The target is a Spo0E-like sporulation regulatory protein, possibly one domain of it, and the binder is an antibody Fv made of VH and VL.

Target sequence: MSSLSIVNKTQEIYPSSLEKIEKKRKQLFHTAKTYGIYAPETLRCSRELDLLIVEFQEKCLSVQIDS

Starting binder, VH then VL, each numbered sequentially from 1: VH: QVQLVQSGAEVKKPGSSVKVSCKASGGLFSYFYVGWVRQAPGQGLEWVGSVLPLLGTTNYARKFQGRVTITADKSSNIAYMELTSLRFEDTAVYYCARVYLLRDSADLDVKYYVIAVWGQGTTVTVSS VL: QSALTQPPSASGSPGQSVTISCTGTYNNIGRYNAVSWYQQHAGKVPKLMIFEVSKRLSGVPDRFSGSKSGNTASLTVSGLQAEDEADYYCSSYDDENEPVVFGGGTKLTVL

In silico complex, binder last:
Amino acid sequence: MSSLSIVNKTQEIYPSSLEKIEKKRKQLFHTAKTYGIYAPETLRCSRELDLLIVEFQEKCLSVQIDS
Amino acid sequence: QVQLVQSGAEVKKPGSSVKVSCKASGGLFSYFYVGWVRQAPGQGLEWVGSVLPLLGTTNYARKFQGRVTITADKSSNIAYMELTSLRFEDTAVYYCARVYLLRDSADLDVKYYVIAVWGQGTTVTVSS
Amino acid sequence: QSALTQPPSASGSPGQSVTISCTGTYNNIGRYNAVSWYQQHAGKVPKLMIFEVSKRLSGVPDRFSGSKSGNTASLTVSGLQAEDEADYYCSSYDDENEPVVFGGGTKLTVL
Repeated sequence: MSSLSIVNKTQEIYPSSLEKIEKKRKQLFHTAKTYGIYAPETLRCSRELDLLIVEFQEKCLSVQIDS
Repeated sequence: QVQLVQSGAEVKKPGSSVKVSCKASGGLFSYFYVGWVRQAPGQGLEWVGSVLPLLGTTNYARKFQGRVTITADKSSNIAYMELTSLRFEDTAVYYCARVYLLRDSADLDVKYYVIAVWGQGTTVTVSS
Repeated sequence: QSALTQPPSASGSPGQSVTISCTGTYNNIGRYNAVSWYQQHAGKVPKLMIFEVSKRLSGVPDRFSGSKSGNTASLTVSGLQAEDEADYYCSSYDDENEPVVFGGGTKLTVL
């Protein structure tokens, strides 16, 4: 049950999650250049990127859950 | 499976600096924190700090603030920890590690580290 | 000293169970589900065994279990085997914005 579910999530994580992270990273650099590193737009983008990274890393560890 | 391979042992004098490298094999280097933990002879584990290679953002334990610099080179998959103004009590094995940042299930505003993959360690000896 | 308190040593005979405690405060153990346990054999690197209080990493035998009650986390090793002889460290989050703090370690001896 958990093993099959984890394998499916792992296959899903790499392509989709990495695409979201890279898109947000590019957005962050753009907003930092356009508005400055301390602008509200930049800080919001940074927090959103952090959540995507956390979500990706949490999914990577979920394959190692006990039953 | 990622493997973390560290630079070799160092013997340093008090007041000098040391820079330890940590090379990650495998993919996804940019997307995981690289952490540093030290262990003095016969002592426990002590958090030093971390870097996220994707952004270059760092966290330094309060004890090391001002003396430690942690960096990462995404193009080579190498992270570095530099510790300055070395003292005898800095003699330790220094481990790099792949660190997962997780969201706490009881307080969703809290994030914490889980240290999943460890390098082989680098012995730093500070002696005159 | 260490933010989390562990007994310096613990012991048991083969086949028995041993519980290693990790005591902190509300602000580092009681409030959060951030406890991890690491095993370190003599001369070896530490190894993550358990995270999120009770979740075993893949490849960790199910005779290792984690739990928490109030401000105390526990690692229980049942069916002790000789290879379980090692140092064990707990870790958790701390309210002073440290993403990880460690216990002082417990040397487990298999008699």

Every structure and every binding effect described here is computed, not measured, and none should be taken as an experimental finding.

Round 1 pairs VH Leu52→Thr with VH Leu102→Gly. Should the binder carry both changes, its affinity for the target is predicted to fall. Leu102, in CDR-H3, packs against target Glu58 and Leu61 in the starting design, while Leu52, in CDR-H2, only grazes target Ile53. After the changes the model can't place either residue with confidence. Glycine has no side chain to cover Leu61, which may be part of the loss, though the two changes aren't separated. The starting design stays the current lead.

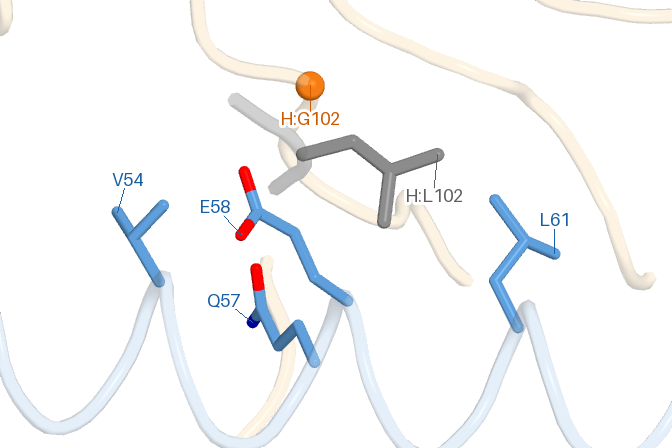
VH Leu102→Gly beside target Val54, Gln57, Glu58 and Leu61, with the old side chain in gray, the new one in orange and the target's residues in blue. These views use one predicted model apiece and draw its polar contacts as dashes; the description keeps to bonds found in a majority of the models.

Round 2 tries VH Leu54→Asp + VH Leu101→Tyr. With this variant, predicted affinity decreases relative to the current lead. Leu54, in CDR-H2, lies against target Arg25. Leu101, in CDR-H3, packs on target Val54, and its backbone hydrogen-bonds to target Gln57. An aspartate near Arg25 looks attractive on charge alone, but neither new residue settles into a reliable position, so no such pairing can be claimed. The contacts don't show which change does the harm. The starting design is still the one to build on.

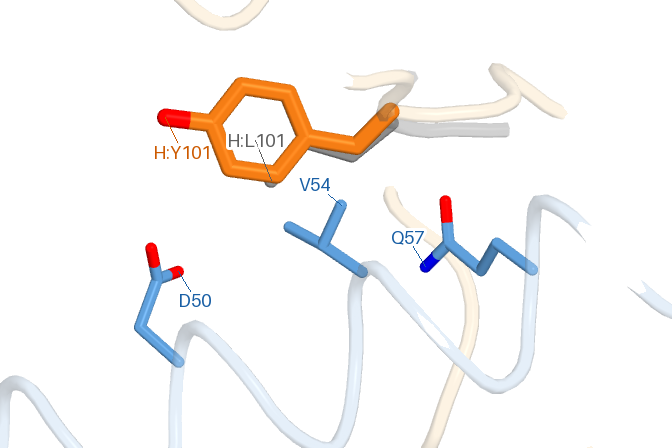
VH Leu101→Tyr, drawn with target Asp50, Val54 and Gln57.

Round 3 makes three changes: VH Ser30→Asn + VH Tyr100→Phe + VL Leu57→Pro. Relative to the current lead, the trio seems, in the model, to leave complex formation with the target about where it was. Residue 30, in CDR-H1, has no steady target contact before or after. In CDR-H3, Phe100 keeps all of Tyr100's packing on target Gln57, Cys60 and Leu61, so the ring seems to matter more to these contacts than the hydroxyl. In CDR-L2, Pro57 gives up Leu57's packing on target Gln64 for a faint touch on Ile65. The salt bridge between VH Arg103 and target Glu58 also disappears. The trio isn't carried forward.

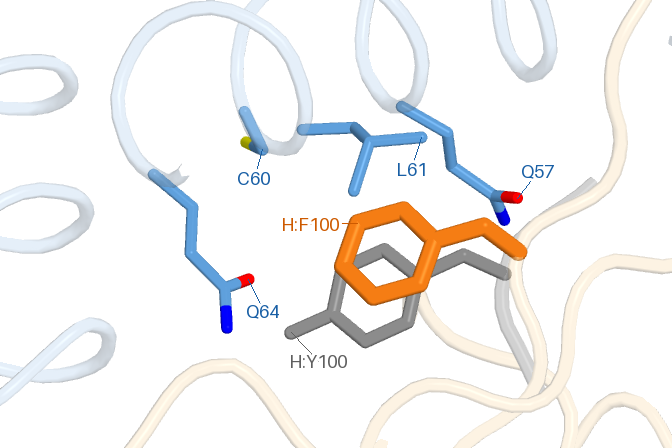
VH Tyr100→Phe, with target Gln57, Cys60, Leu61 and Gln64.

Round 4 turns to the light chain with VL Phe51→Tyr + VL Arg56→Ser. Adding these to the binder is predicted to make binding essentially no different. Phe51 is a framework residue packed on target Leu61; Tyr51 holds that contact and adds target Ile65. Residue 56, in CDR-L2, just brushes Ile65 either way. The Arg103–Glu58 salt bridge is again missing, so the extra packing and the lost charge pair may offset each other. The lead doesn't change.

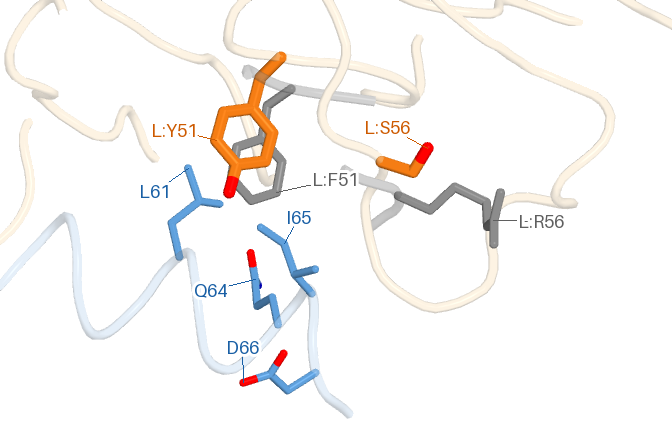
VL Phe51→Tyr and VL Arg56→Ser near target Leu61, Gln64, Ile65 and Asp66.

Round 5 brings back VH Tyr100→Phe, this time with VL Leu57→Phe. Predicted affinity for the target after the pair: improved. Phe100 again reproduces the tyrosine's packing on target Gln57, Cys60 and Leu61. VL Phe57 keeps the leucine's contact with target Gln64 and reaches Leu61 as well, and VH Arg103 now packs on target Val54 and Glu58. A larger aromatic side chain covering more of Leu61 is a reasonable explanation, but the two changes arrive together and the credit can't be divided. Both are kept, and this design becomes the current lead.

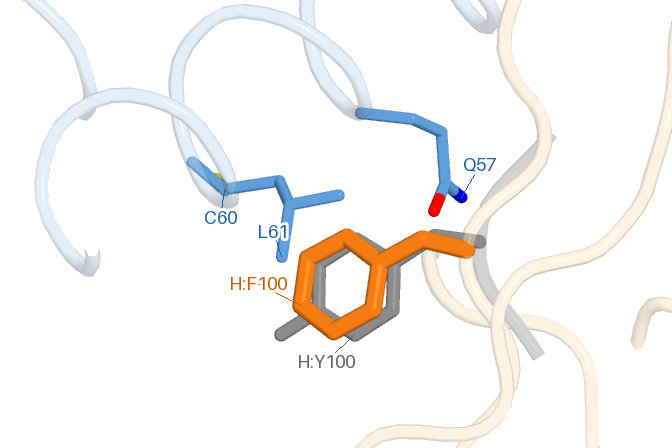
VH Tyr100→Phe against target Gln57, Cys60 and Leu61.

Round 6 is a single change, VH Val34→Met. Should the binder carry it, its affinity for the target is predicted to fall. Residue 34 belongs to CDR-H1 but has no steady contact with the target, as valine or as methionine. What changes is elsewhere: VH Arg103 loses its packing on target Val54 and Glu58. The longer methionine may disturb its neighbors inside the binder, an indirect effect that the contacts suggest but don't prove. Val34 stays.

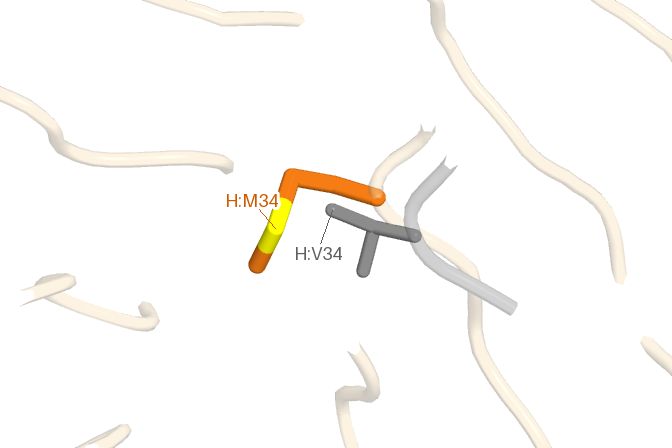
VH Val34→Met, with no target residue close enough to be drawn.

Round 7 combines VH Tyr33→Gly + VH Leu102→Phe + VH Arg103→Asn. For this variant, predicted affinity is far lower than the current lead's. Tyr33, in CDR-H1, packs on target Gln57, and Leu102 on Glu58 and Leu61. Arg103 does the most of the three: it packs on target Leu51, Val54 and Glu58, forms a salt bridge with Glu58, and hydrogen-bonds to it through its backbone. None of the three replacements can be placed with confidence. Asparagine is neutral and can't restore the salt bridge, which probably contributes, though the share of each change is unknown. The lead from round 5 stands.

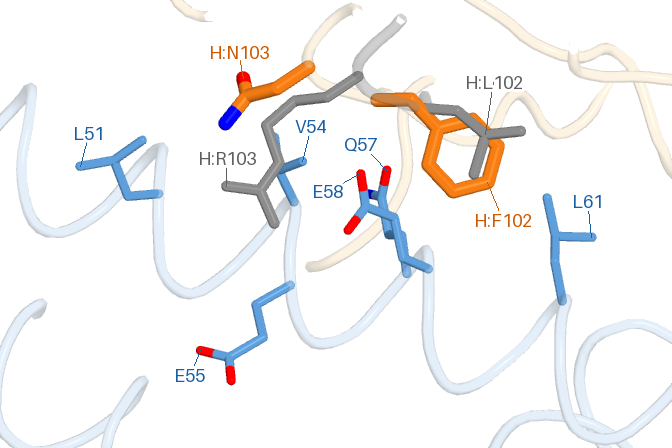
VH Leu102→Phe and VH Arg103→Asn around target Leu51, Val54, Glu55, Gln57, Glu58 and Leu61.

Round 8 tests VH Tyr33→Lys + VH Phe100→Leu + VH Leu102→Phe. Relative to the current lead, the combination seems, by prediction, to disfavor complex formation with the target. Lys33 and Phe102 find no steady target contact, and Leu100 holds only Leu61, dropping Gln57 and Cys60. VH Tyr31 also loses its hydrogen bond to target Glu22. Some contacts appear, including VH Lys111 on target Asp50, but they don't make up the difference. The smaller, non-aromatic Leu100 may cover less of the surface, yet its effect can't be isolated here. None of the three is kept.

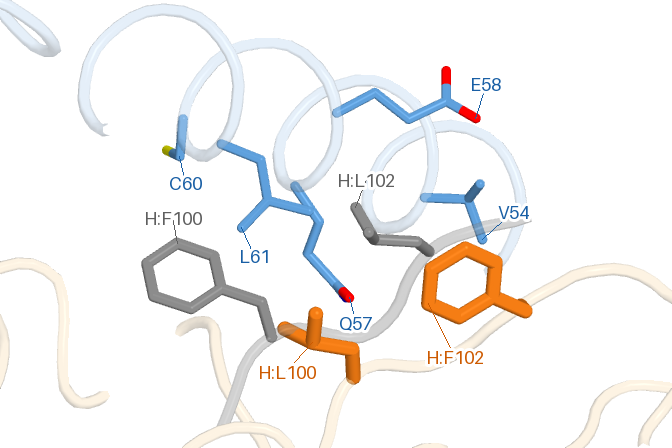
VH Phe100→Leu and VH Leu102→Phe, with target Val54, Gln57, Glu58, Cys60 and Leu61.

Round 9 isolates a change seen earlier, VH Ser30→Asn. Adding it to the binder is expected to make binding no different, to within the model's resolution. Position 30 has no steady target contact with either side chain, and the only recorded loss is packing between VH Leu28 and target Leu18. Swapping one small polar residue for another away from the target plausibly costs and gains little. Ser30 remains in the lead.

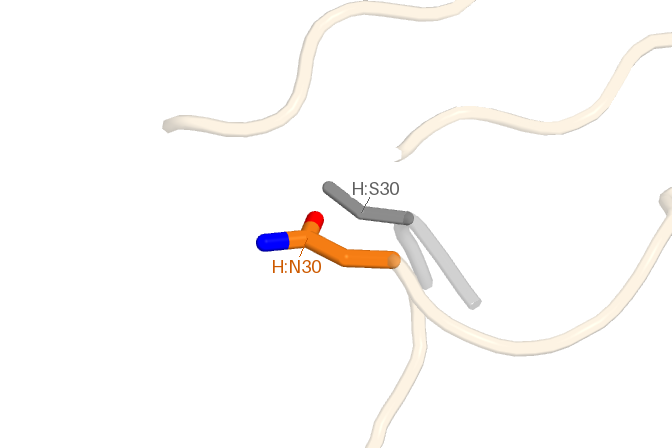
VH Ser30→Asn, with no target residue near enough to be drawn.

Round 10 joins VH Tyr33→Asn + VH Leu54→Arg + VH Phe100→Val. Predicted affinity for the target after these changes: greatly reduced. The lead has Tyr33 on target Gln57, Leu54 on Arg25, and Phe100 on Gln57, Cys60 and Leu61; afterwards the model is unsure where any of the three new residues sits. Arg54 would bring positive charge toward the positive Arg25, a likely source of repulsion, while Val100 is smaller than phenylalanine and lacks its ring. Which matters most can't be told from this combination. The lead keeps its original residues.

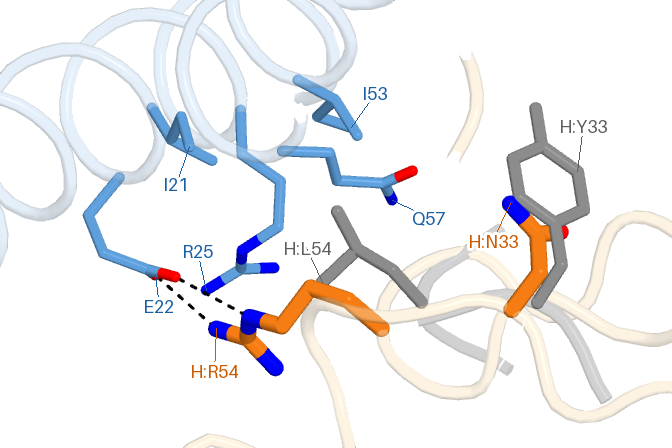
VH Tyr33→Asn and VH Leu54→Arg, with target Ile21, Glu22, Arg25, Ile53 and Gln57.

Round 11 offers VH Leu101→Arg + VH Ala106→Gly + VL Phe57→Leu, the last returning that position to its starting residue. Should the binder carry all three, its affinity for the target is predicted to rise. Arg101 trades the leucine's packing on target Val54 for a salt bridge with target Asp50, and the backbone hydrogen bond to Gln57 is present. VH Lys111 forms a second salt bridge with Asp50. Residue 106, in CDR-H3, has no steady target contact, and VL Leu57 touches the target only lightly. VL Arg56 gains a backbone-to-backbone hydrogen bond with target Asp66. Opposite charges meeting at Asp50 probably help, but the three changes aren't tested apart. All three go forward in a new current lead.

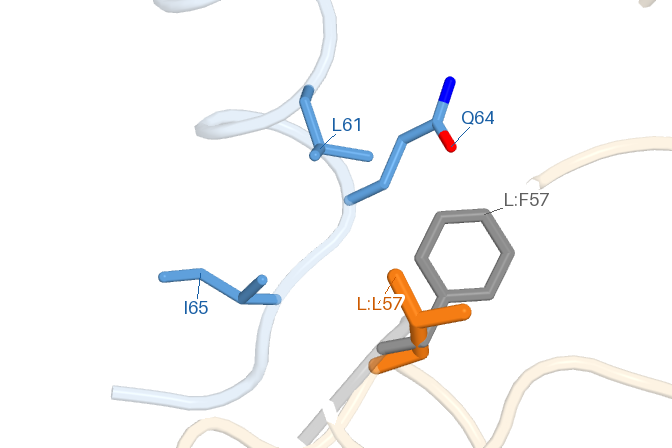
VL Phe57→Leu beside target Leu61, Gln64 and Ile65.

Round 12 changes both chains: VH Tyr31→Ser + VL Arg56→Gln. For this variant, predicted affinity decreases relative to the current lead. Tyr31, in CDR-H1, packs on target Leu18, Ile21, Glu22 and Phe56 and hydrogen-bonds to Glu22; Ser31 keeps only Phe56 and the backbone hydrogen bond to Gln57. VL residue 56 moves its backbone hydrogen bond from target Asp66 to Leu4. Serine is too small to replace tyrosine's broad packing, a likely cause, though the VL change may share the blame. Tyr31 and Arg56 stay.

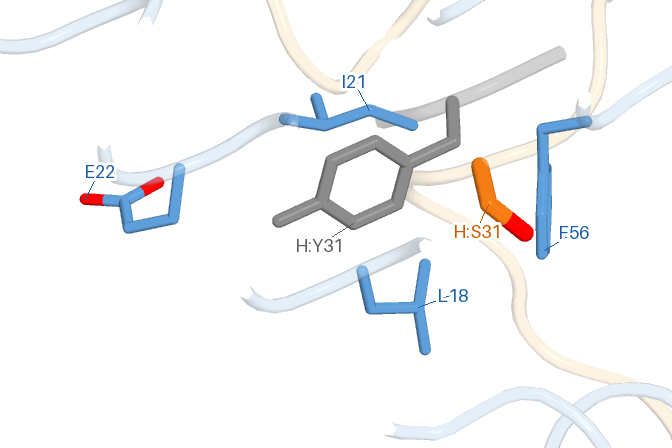
VH Tyr31→Ser, with target Leu18, Ile21, Glu22 and Phe56.

Round 13 is VH Leu55→Met alone. Relative to the current lead, it seems, in the computation, to leave complex formation with the target nearly unaffected. Position 55, in CDR-H2, packs on target Arg25 and Leu49 with either residue. Both side chains are uncharged, hydrophobic and of similar size, which fits the small effect. Leu55 is retained.

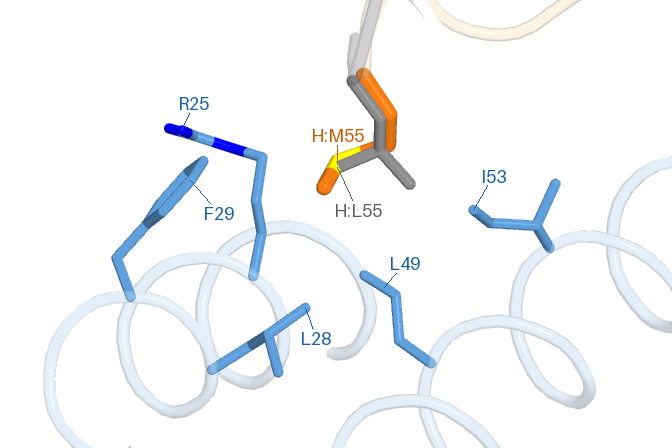
VH Leu55→Met near target Arg25, Leu28, Phe29, Leu49 and Ile53.

Round 14 pairs VH Val114→Leu with VL Phe51→Met. Adding both to the binder is predicted to make binding neither clearly tighter nor clearly weaker. In CDR-H3, Leu114 packs on target Leu61, where Val114 only grazes it. VL Met51 keeps Leu61 but exchanges target Ile65 for Leu4. The binder's placement shifts, and the backbone hydrogen bonds from VL Arg56 to Asp66 and from VL Ser58 to Gln64 are lost. Added packing may be balancing lost hydrogen bonds. The lead is unchanged.

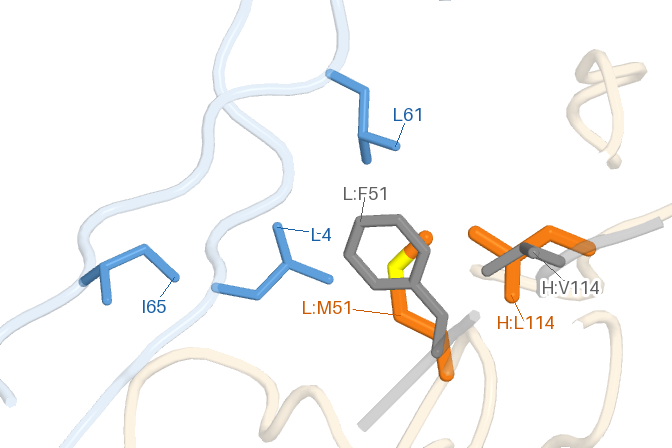
VH Val114→Leu and VL Phe51→Met around target Leu4, Leu61 and Ile65.

Round 15 returns to CDR-H1 with VH Tyr33→His alone. Predicted affinity for the target after this change: improved. Tyr33 packs on target Gln57; His33 hydrogen-bonds to it instead. VH Leu52 now packs on target Ile53, and VL Ser58 and the backbone of VL Gly59 each hydrogen-bond to target Asp66. A polar partner for the polar Gln57 is a plausible reason, and here the gain belongs to a single change. His33 is carried forward in the new current lead.

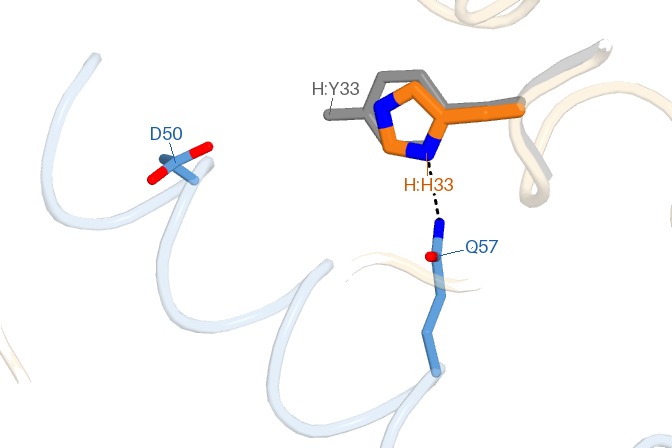
VH Tyr33→His, with target Asp50 and Gln57.

Round 16 is another single change, VH Phe100→Ile. Should the binder carry it, its affinity for the target is predicted to fall. Ile100 still packs on target Gln57 and Leu61 but loses Cys60, and the new VL hydrogen bonds to Asp66 vanish. Isoleucine is hydrophobic but has no aromatic ring, so it probably fills this site less well. Phe100 stays.

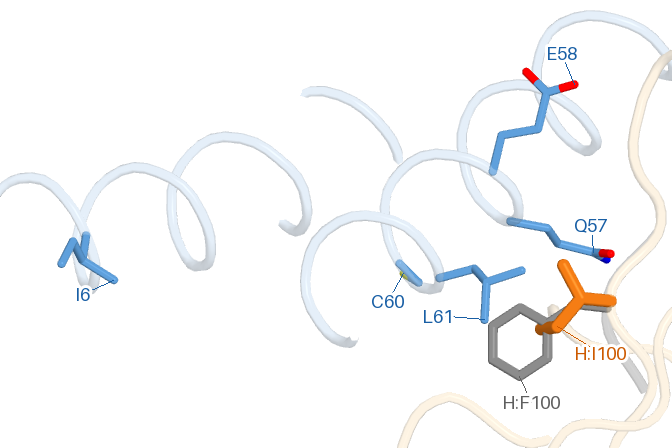
VH Phe100→Ile, with target Ile6, Gln57, Glu58, Cys60 and Leu61.

The best design overall is therefore the one from round 15. Against the start it carries VH Tyr33→His + Tyr100→Phe + Leu101→Arg + Ala106→Gly, with a VL identical to the starting one, and its predicted affinity is far better.

Final binder, VH then VL: VH: QVQLVQSGAEVKKPGSSVKVSCKASGGLFSYFHVGWVRQAPGQGLEWVGSVLPLLGTTNYARKFQGRVTITADKSSNIAYMELTSLRFEDTAVYYCARVFRLRDSGDLDVKYYVIAVWGQGTTVTVSS VL: QSALTQPPSASGSPGQSVTISCTGTYNNIGRYNAVSWYQQHAGKVPKLMIFEVSKRLSGVPDRFSGSKSGNTASLTVSGLQAEDEADYYCSSYDDENEPVVFGGGTKLTVL

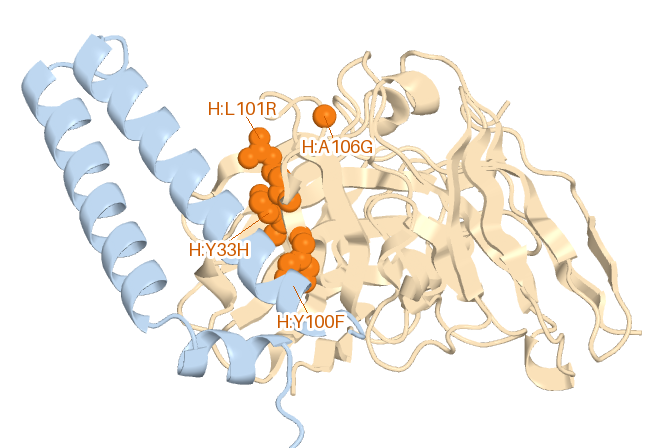
The whole final complex, target in pale blue and binder in pale orange, with the side chains that differ from the start as orange spheres.

Taken together, the predictions favor a binder that lays hydrophobic and aromatic side chains along the target's helical surface and meets its acidic residues with positive charge. At VH 100 they favor an aromatic residue over Gln57, Cys60 and Leu61: isoleucine alone is predicted to weaken binding, and leucine and valine appear only in combinations that do worse. Phenylalanine keeps tyrosine's contacts, but its advantage over tyrosine is never isolated.

VH 33 favors histidine, which hydrogen-bonds to Gln57. Glycine, lysine and asparagine there all belong to losing combinations, so their own effects remain open. Tyr31 appears valuable for its wide contact with Leu18, Ile21, Glu22 and Phe56, though serine is tried only alongside a VL change.

In CDR-H3, arginine at 101 and lysine at 111 suit Asp50, and Arg103 suits Glu58; the support for Arg101 comes from a combined change. Leu102 is best left as a leucine on Glu58 and Leu61, since glycine and phenylalanine both lose the contact, again in company. In CDR-H2, an uncharged hydrophobic residue fits position 55, and leucine is the safer choice at 54: aspartate and arginine there both come with losses, and more positive charge near Arg25 is a risk.

VL tolerates more. Phenylalanine, tyrosine or methionine at 51 can all cover Leu61, and position 57 has no settled preference. What seems worth protecting is the set of hydrogen bonds from VL 56, 58 and 59 to Gln64 and Asp66. Finally, residues that never touch the target still deserve care: Val34→Met is predicted to weaken binding without any steady contact of its own.